The surface this nanobody covers on RelE, the toxin of a bacterial addiction module, consists of an N-terminal strand, the short helix that follows it and a hydrophobic patch between helices.

Target sequence: MNYSILSTEKFDKLLKRLARKHPSIKSDLTALLTSLQTDPTQGASLGRNCYKVRLAIKSKAKGKSGGARVITHLHISETTVILLTIYDKAEKEDLTPNELEELLAALAL

Starting nanobody: QVQLQESGGGLVQAGGSLRLSCAASGRTSDVKYMGWFRQAPGKEREFVAAIKLSWDGPNYADSVKGRFTISRDNAKNTVYLQMNSLKPEDTAVYYCAASTRPYSLNEYDYWGQGTQVTVSS

A model of the two together, with the target as the first chain:
Amino acid sequence: MNYSILSTEKFDKLLKRLARKHPSIKSDLTALLTSLQTDPTQGASLGRNCYKVRLAIKSKAKGKSGGARVITHLHISETTVILLTIYDKAEKEDLTPNELEELLAALAL
Amino acid sequence: QVQLQESGGGLVQAGGSLRLSCAASGRTSDVKYMGWFRQAPGKEREFVAAIKLSWDGPNYADSVKGRFTISRDNAKNTVYLQMNSLKPEDTAVYYCAASTRPYSLNEYDYWGQGTQVTVSS
């Protein structure tokens, strides 16, 4: 099964900011996209077909914890994974339920 | 409102390489994805690859993954498809396409006229 990988405007803006701090992050993310296309439910479930996926950042200094987190939404009927948001674990501990609801509401097109 | 012009097609022996280009002009500011489809004689048009213009995130069909690479130049108006390890099964007319839709890779609003790729055995 080959899932399409799409992203939100919020994800795109946050990735651009993180790429200025972490030069390898786009390359690191591309490797994760390859995995997500065949394993779209990876990571910790957040409910609502959403998952929290760890992203190792190769350009982070040795000893930095956590890397980044990518929040995904699995749209089963379209065979699609949507990248909702991304954050550096050093800057944000976790996503709140209200934040998740806001991300999902933004998908209404 | 968006015009797409493909180039780079041709005849190549199996195992060879070609690089397709697609230049976009017109009202490109609303375009979210650009990509490539192909259609062999007697077959349905099929998705090949697409790139998200905001950060260059790629998507590939399984049949081309590892052999084809989609990219674009820094001017952001030209998208490339590098096709390596070509097989006779890759023979088709290749179409560039552009989409204003952020959440679908299968619905494209603008299409080029196509460029023929022929891979001989």

Residues are numbered sequentially along each chain, with no antibody numbering scheme. Every structure and outcome here is a computed prediction, with no measured affinity behind it.

In the starting model, the binder's CDR2 makes the most extensive contacts. Its K52 hydrogen-bonds to target S7 and forms a salt bridge with target D12, which S54 also engages. W55 hydrogen-bonds to both of those target residues and lies among the target's F11, L15, L29, L33 and L83. Along the strand, binder N59 bonds to the backbone of target I5, while Y33 and L105 lean on target L6. Binder Y103 reaches the target's T8 and C-terminal leucines, and framework residues Y60 and D62 bond to target N2.

Each step makes one or two swaps in the incumbent, the best design so far, and is judged against it. Swaps are always in the binder.

## Step 1: P102D

Checked in silico, P102D looks like an upgrade. The CDR3 proline only grazes target L6 and S7, and the aspartate that replaces it sits near target E9, a like charge. That contact does not explain a gain. Perhaps the loop benefits from losing the proline's constraint, or from a more polar side chain. D102 is carried forward.

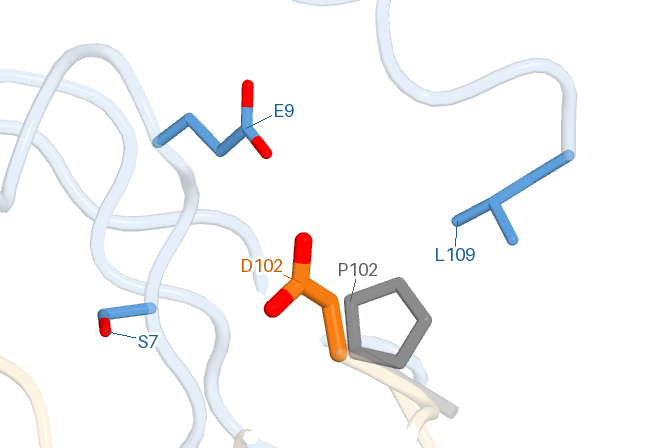
P102D beside target S7, E9 and L109, with the old side chain in gray, the new one in orange and target residues in blue. In every panel, a dashed line is a polar contact in that particular model; the text goes by what most predictions agree on, which may be fewer bonds.

## Step 2: D102N

The D102N mutant is predicted to be a wash. Asparagine keeps the shape of aspartate and removes the charge near target E9, making only glancing contact with target L6, S7 and E9. Since that buys nothing, the repulsion probably costs little, and the negative charge is unlikely to be the source of the earlier gain. The incumbent keeps D102.

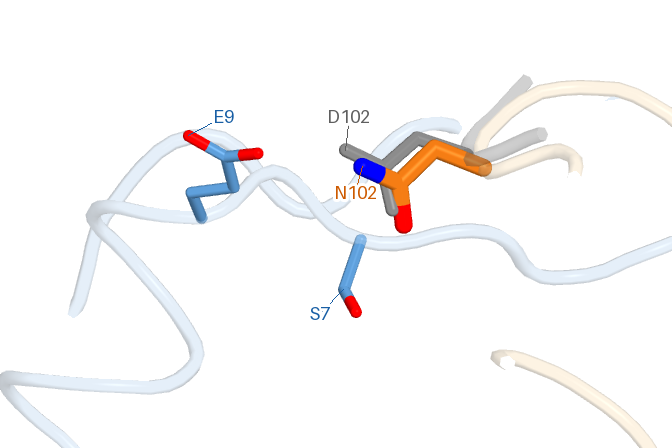
D102N next to target S7 and E9.

## Step 3: Y103G

Once Y103G is made, the binder is expected to grip more loosely than the incumbent. The CDR3 tyrosine rests against target T8 and L107, whereas glycine manages only a brush with L6. The likely cost is lost buried surface, and a floppier loop may add to it. Y103 stays.

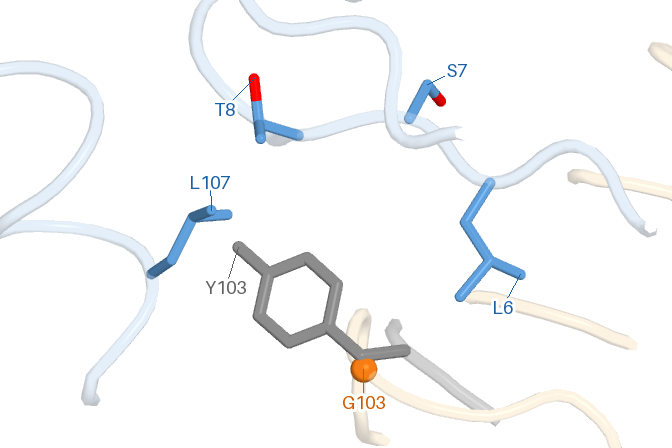
Y103G among target L6, S7, T8 and L107.

## Step 4: Y103L

Run through the calculation, Y103L comes out as an upgrade. Leucine gives up the tyrosine's contact with target L107, keeps T8 and picks up L6 on the strand. Elsewhere, binder W55 gains a contact with target K26. Taken with the glycine result, this suggests that the position needs a hydrophobic side chain, and that a compact one fits the strand better than an aromatic ring. L103 joins the incumbent.

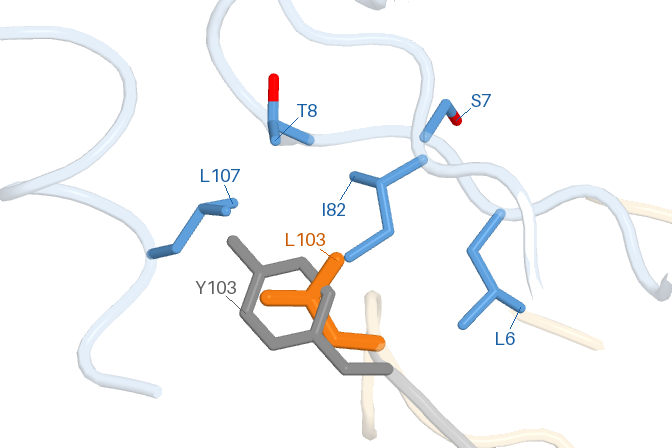
Y103L with target L6, S7, T8, I82 and L107.

## Step 5: G57Y

In the model, the G57Y mutant is an improvement. This CDR2 glycine has no lasting contact with the target. Tyrosine reaches across to target I5 on the strand and L33 on a helix, plausibly extending the hydrophobic patch that binder W55 already covers.

There are smaller shifts too. Binder D102 gains a hydrogen bond to the backbone of target E9 and is no longer close to target D12, while W55 leaves target K26 and D62 loses its packing against target N2. Y57 is kept.

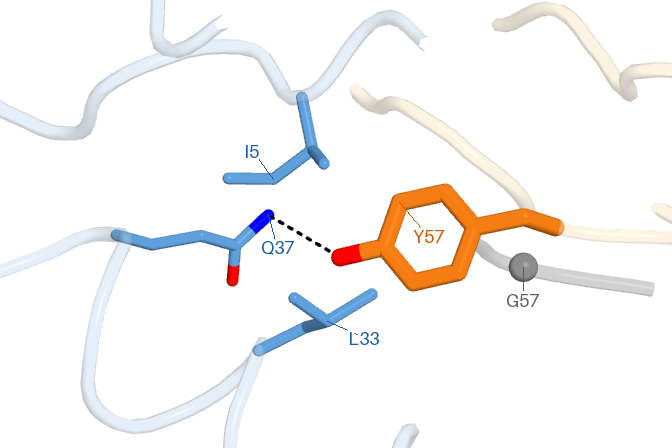
G57Y facing target I5, L33 and Q37.

## Step 6: D102V

With D102V, the predicted grip is looser than the incumbent's. Valine nestles against target T8 and E9, and binder Y33 makes contact with target L6, but the aspartate's hydrogen bond to the E9 backbone is gone. A nonpolar side chain seems a poor trade beside such polar neighbours, so D102 remains.

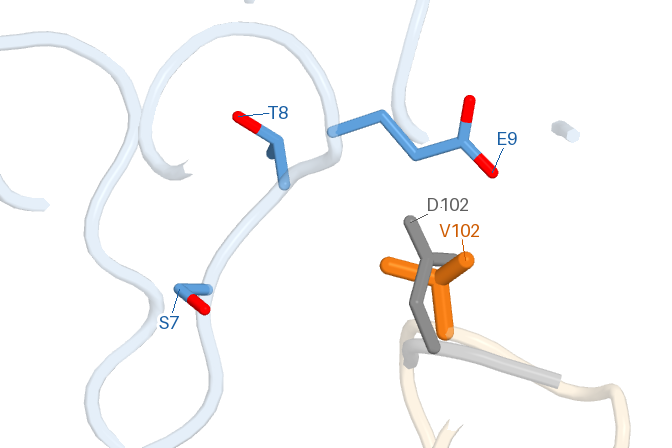
D102V alongside target S7, T8 and E9.

## Step 7: D102L

Tested computationally, D102L looks like a downgrade. Leucine likewise exchanges the backbone hydrogen bond for simple contact with target E9. Binder Y33 again meets target L6, but the neighbouring L103 comes away from target T8. With valine and leucine both falling short, the trouble is probably hydrophobic character more than any particular shape. The incumbent is unchanged.

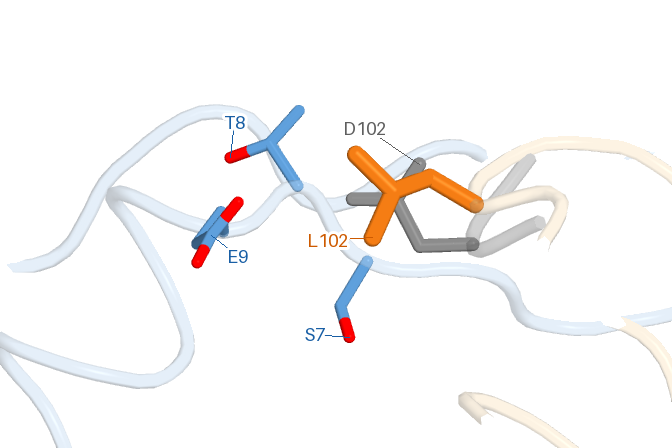
D102L near target S7, T8 and E9.

## Step 8: K32Y+M34I

The K32Y+M34I mutant is modelled as an improvement. In CDR1, the lysine hardly reaches target E9, whereas tyrosine lays its ring against that glutamate and hydrogen-bonds to it. Position 34 has no persistent target contact as either methionine or isoleucine, so any effect there would be indirect, perhaps through the seating of the loop.

Binder D62 regains its packing against target N2, W55 slips off target L83, and D102 loses its bond to the E9 backbone. The new E9 contact is the most visible change, but the two swaps come together and neither can claim the credit. Both are carried forward.

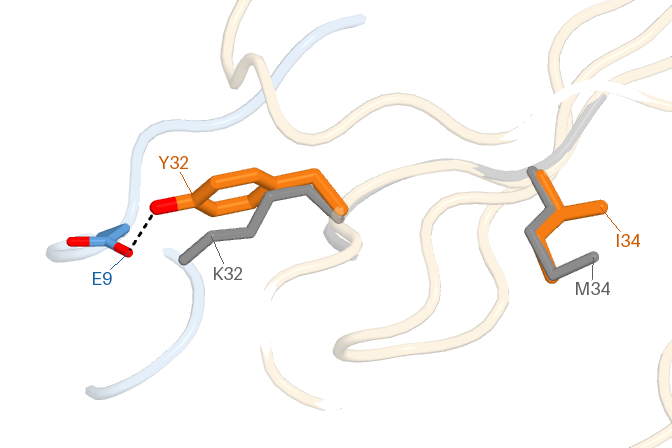
K32Y+M34I, with target E9.

## Step 9: D102L in the new background

When D102L is made in this incumbent, the binder is predicted to hold on more loosely. Here the aspartate has no hydrogen bond to lose, only its like-charge approach to target E9, which leucine replaces with direct contact. Binder Y33 and L103 both pick up target L6, but L103 leaves T8, and Y57 loses a hydrogen bond that it makes to target Q37 in the incumbent.

The preference for a small polar residue at 102 therefore appears to go beyond any single hydrogen bond. D102 stays.

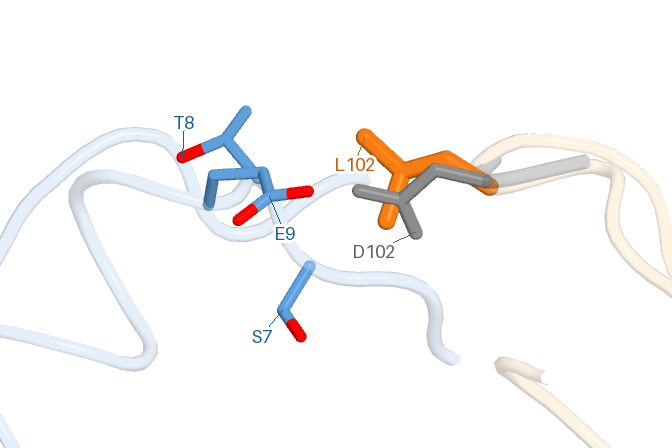
D102L in the Y32, I34 background, beside target S7, T8 and E9.

## Step 10: Y32R

Checked in silico, Y32R looks like a wash. Arginine might be expected to pair with target E9, yet it only skims it, and the tyrosine's hydrogen bond and ring contact disappear. Binder W55 recovers target L83 and L103 reaches target L107, while D102 comes near the like charge of target D12.

Those gains may offset the loss, or the tyrosine's bond may be worth less than it appears. Either way, the bond is not essential. The incumbent keeps Y32.

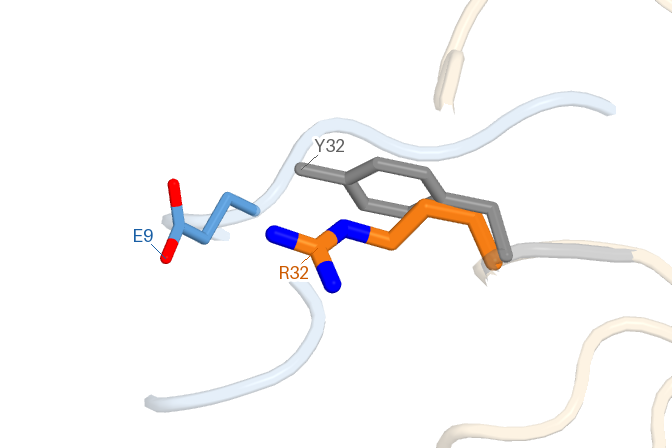
Y32R opposite target E9.

## Step 11: L105Y

The L105Y mutant is a large step backward by prediction. The CDR3 leucine sits against target L6, and tyrosine touches both L6 and S4, so locally it seems to do more. Further off, however, binder Y57 loses its bond to target Q37, N59 its contact with S4, and D62 its bond to N2, while D102 approaches target D12. My reading is that the larger ring shifts the binder's seating along the strand. L105 is retained.

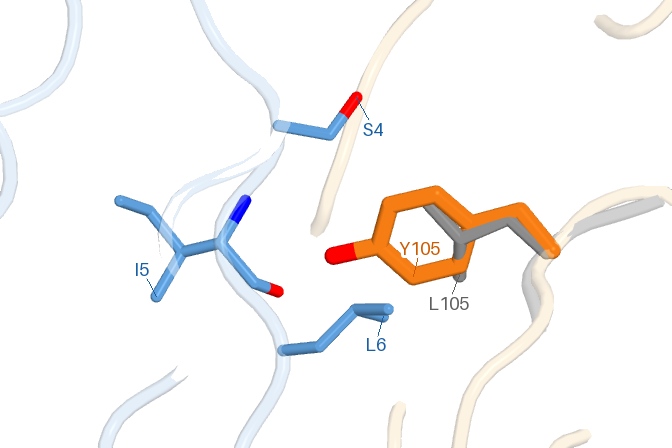
L105Y against target S4, I5 and L6.

## Step 12: L105F

After L105F, the computed grip is far looser than the incumbent's. Phenylalanine contacts target S4 and abandons L6, which binder Y33 now touches. Binder Y32 loses its packing against target E9 and Y57 its bond to Q37, while D102 bonds to the E9 backbone but nears D12. Since this ring has no hydroxyl and still fares badly, aromatic bulk looks like the shared problem. The swap is dropped.

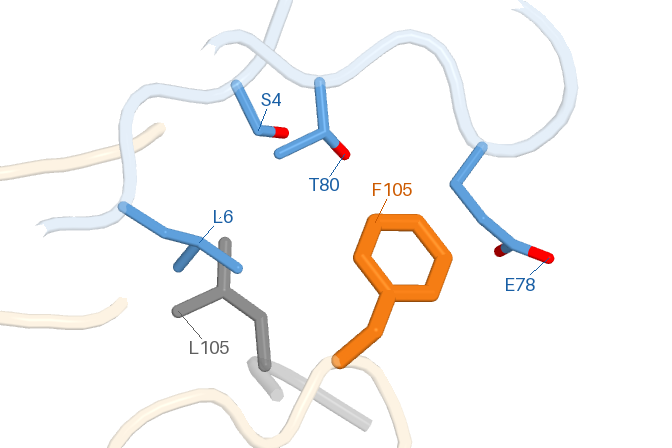
L105F among target S4, L6, E78 and T80.

## Step 13: L105T

Put through the calculation, L105T looks like a major downgrade. Threonine still touches target L6, as binder L103 now does too, and the only contact lost is the bond from binder Y57 to target Q37. That hardly accounts for so large a drop. A shorter, polar, β-branched side chain presumably covers L6 less well, which would mean that leucine's particular shape and hydrophobicity matter as much as avoiding bulk. L105 stays.

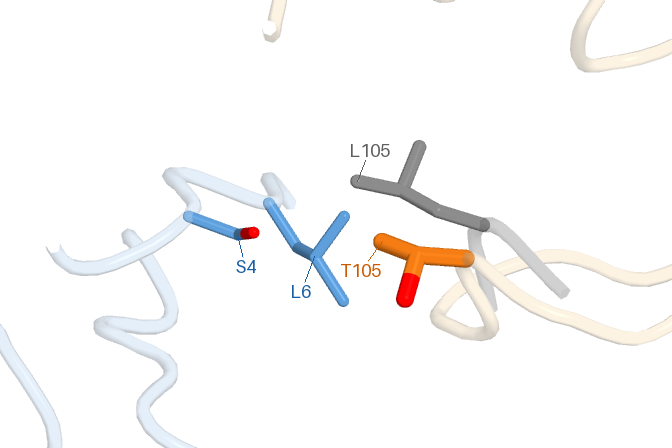
L105T next to target S4 and L6.

## Step 14: S54N+Y57W

The S54N+Y57W mutant is predicted to be a big step backward. In CDR2, asparagine stays in contact with target D12 but loses the serine's hydrogen bond. Tryptophan spreads over target I5, T30, L33 and Q37, without the tyrosine's bond to Q37.

Binder D62 also lets go of target N2, and Y32 no longer lies against E9. New contacts from binder Y33 to target L6, W55 to L83 and D102 to the E9 backbone do not compensate. Broader coverage seems no substitute for well-placed polar groups, though the blame cannot be divided between the swaps. Neither is kept.

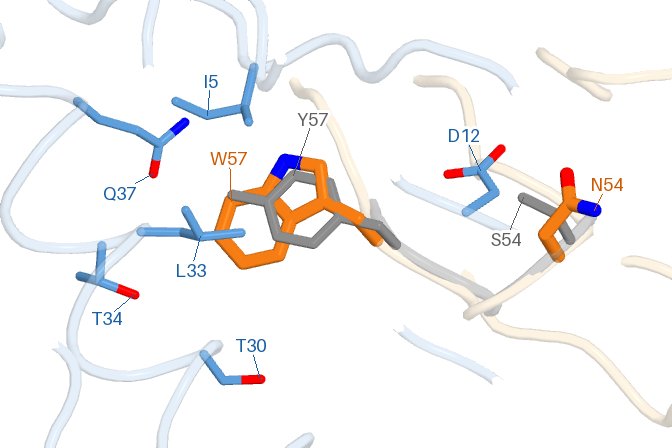
S54N+Y57W with target I5, D12, T30, L33, T34 and Q37.

## Step 15: Y32H+L105V

Once Y32H+L105V is made, the binder is expected to grip much more loosely. Histidine preserves both the hydrogen bond and the ring contact with target E9, but valine is left just brushing target S4 and L6. Binder Y57 loses its bond to Q37, while W55 gains L83 and D102 engages E9. The shortened side chain at 105 is the likelier culprit, given the threonine result, although histidine is not tested alone. The incumbent stands.

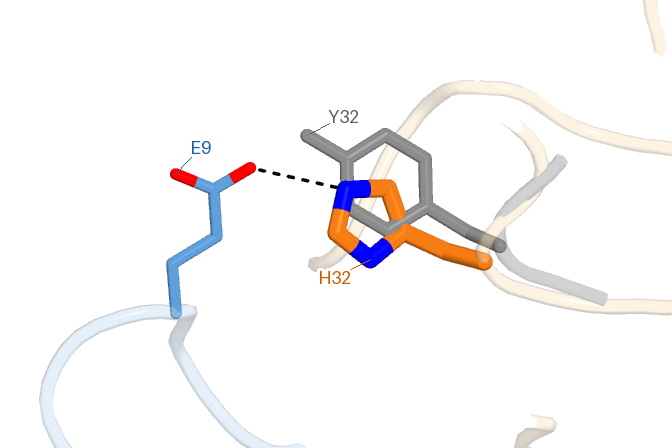
The Y32H swap beside target E9.

## Step 16: K52W

Checked in silico, K52W looks like a severe downgrade. In the incumbent, this CDR2 lysine hydrogen-bonds to target S7, including its backbone, and makes the salt bridge with D12. With tryptophan, no reliable bound arrangement emerges, so there are no new contacts to interpret. A bulky neutral ring cannot stand in for a charged amine, and it probably crowds the site as well. K52 is retained.

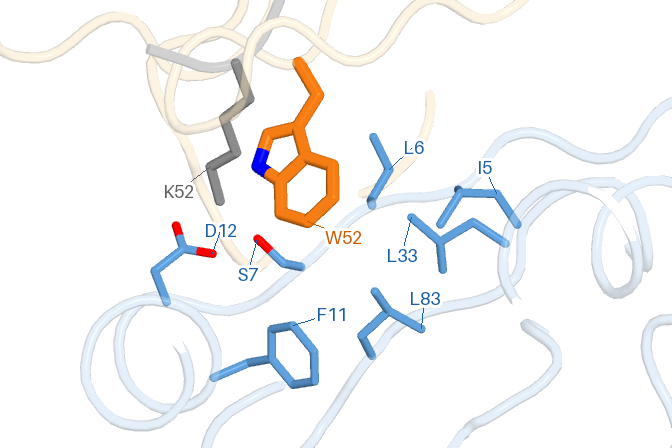
K52W with target I5, L6, S7, F11, D12, L33 and L83.

## Step 17: Y32Q+Y57L

As modelled, the Y32Q+Y57L mutant is a step backward. Glutamine scarcely meets target E9, losing the tyrosine's hydrogen bond. Leucine at 57 keeps target I5 and adds L6, but no longer reaches L33 or Q37 on the helix. Binder W55 gains contacts with target D12 and L83, and D102 bonds to the E9 backbone.

Arginine shows that the E9 contact can be lost at little cost, so I suspect the shorter reach at 57, but this pair does not prove it. Both tyrosines stay.

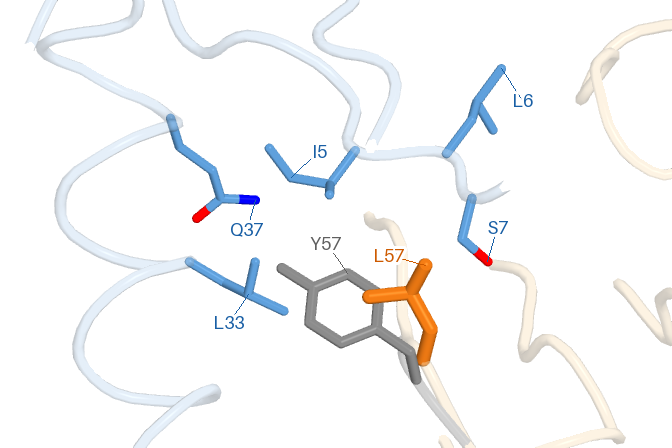
The Y57L swap near target I5, L6, S7, L33 and Q37.

## Step 18: S54R+L105I

With S54R+L105I, the predicted hold is weaker than the incumbent's. Arginine lies against target D12 without forming a salt bridge, and the serine's hydrogen bond is lost. Isoleucine keeps the contact with target L6. Binder Y32 loses its packing against E9, while W55 gains L83 and D102 bonds to the E9 backbone.

The drop is milder than for the other variants at 105, consistent with isoleucine being closest to leucine, but either swap could be responsible for it. Neither is adopted.

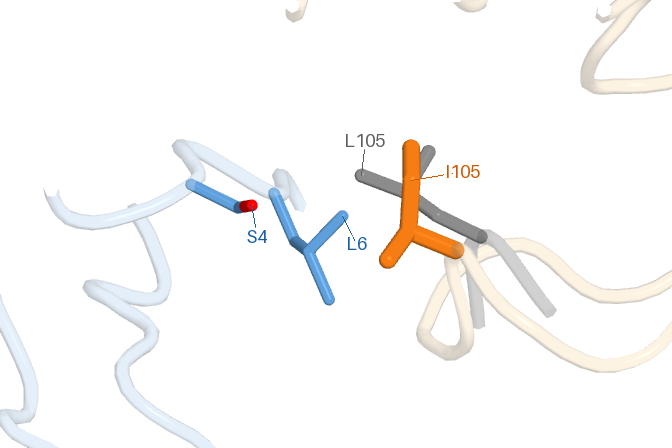
The L105I swap beside target S4 and L6.

## The overall best design

The best design is the one from step 8, which carries K32Y+M34I+G57Y+P102D+Y103L. It is predicted to bind far better than the starting nanobody, and its modelled interface is a confident one.

Final nanobody: QVQLQESGGGLVQAGGSLRLSCAASGRTSDVYYIGWFRQAPGKEREFVAAIKLSWDYPNYADSVKGRFTISRDNAKNTVYLQMNSLKPEDTAVYYCAASTRDLSLNEYDYWGQGTQVTVSS

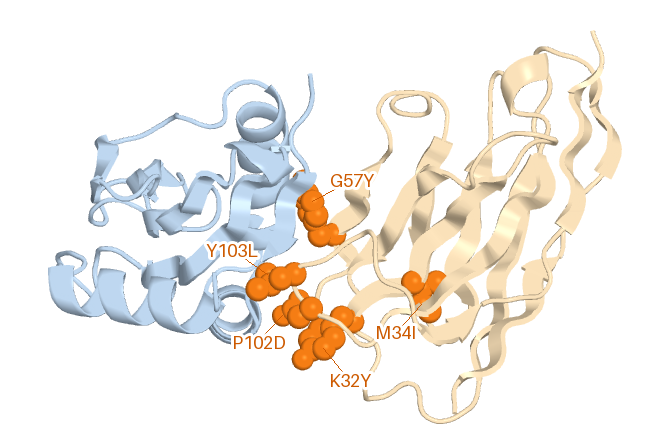
The whole final complex, with the target in pale blue, the binder in pale orange and the side chains that differ from the start as orange spheres.

## What this target wants

The predictions favor a CDR2 anchor around target S7 and D12: lysine at binder position 52 for the salt bridge, serine at 54 for a short-range hydrogen bond, and tryptophan at 55 against target F11, L15, L29 and L33. W55 is never varied, so its importance is inferred from its contacts. Tyrosine at 57 extends that patch over target I5 and L33 and bonds to Q37. Binder N59, D62 and K65, also unvaried, add hydrogen bonds to the target's I5 backbone, N2 and Q37, respectively.

Along the target's strand, the models favor leucine at binder 105 against L6 and leucine at 103 by T8. Near target E9 they prefer a small polar residue at 102, either aspartate or asparagine, and accept tyrosine or arginine at 32, both in the company of I34.

The predictions argue most strongly against tryptophan at 52 and against aromatic or small β-branched residues at 105. They also disfavor glycine at 103 and valine or leucine at 102. Larger residues at 54 and replacements for Y57 fare poorly too, though only in paired swaps. Throughout, touching more of the target is a poor guide to predicted affinity, and a side chain whose size and polarity suit its spot tends to do better.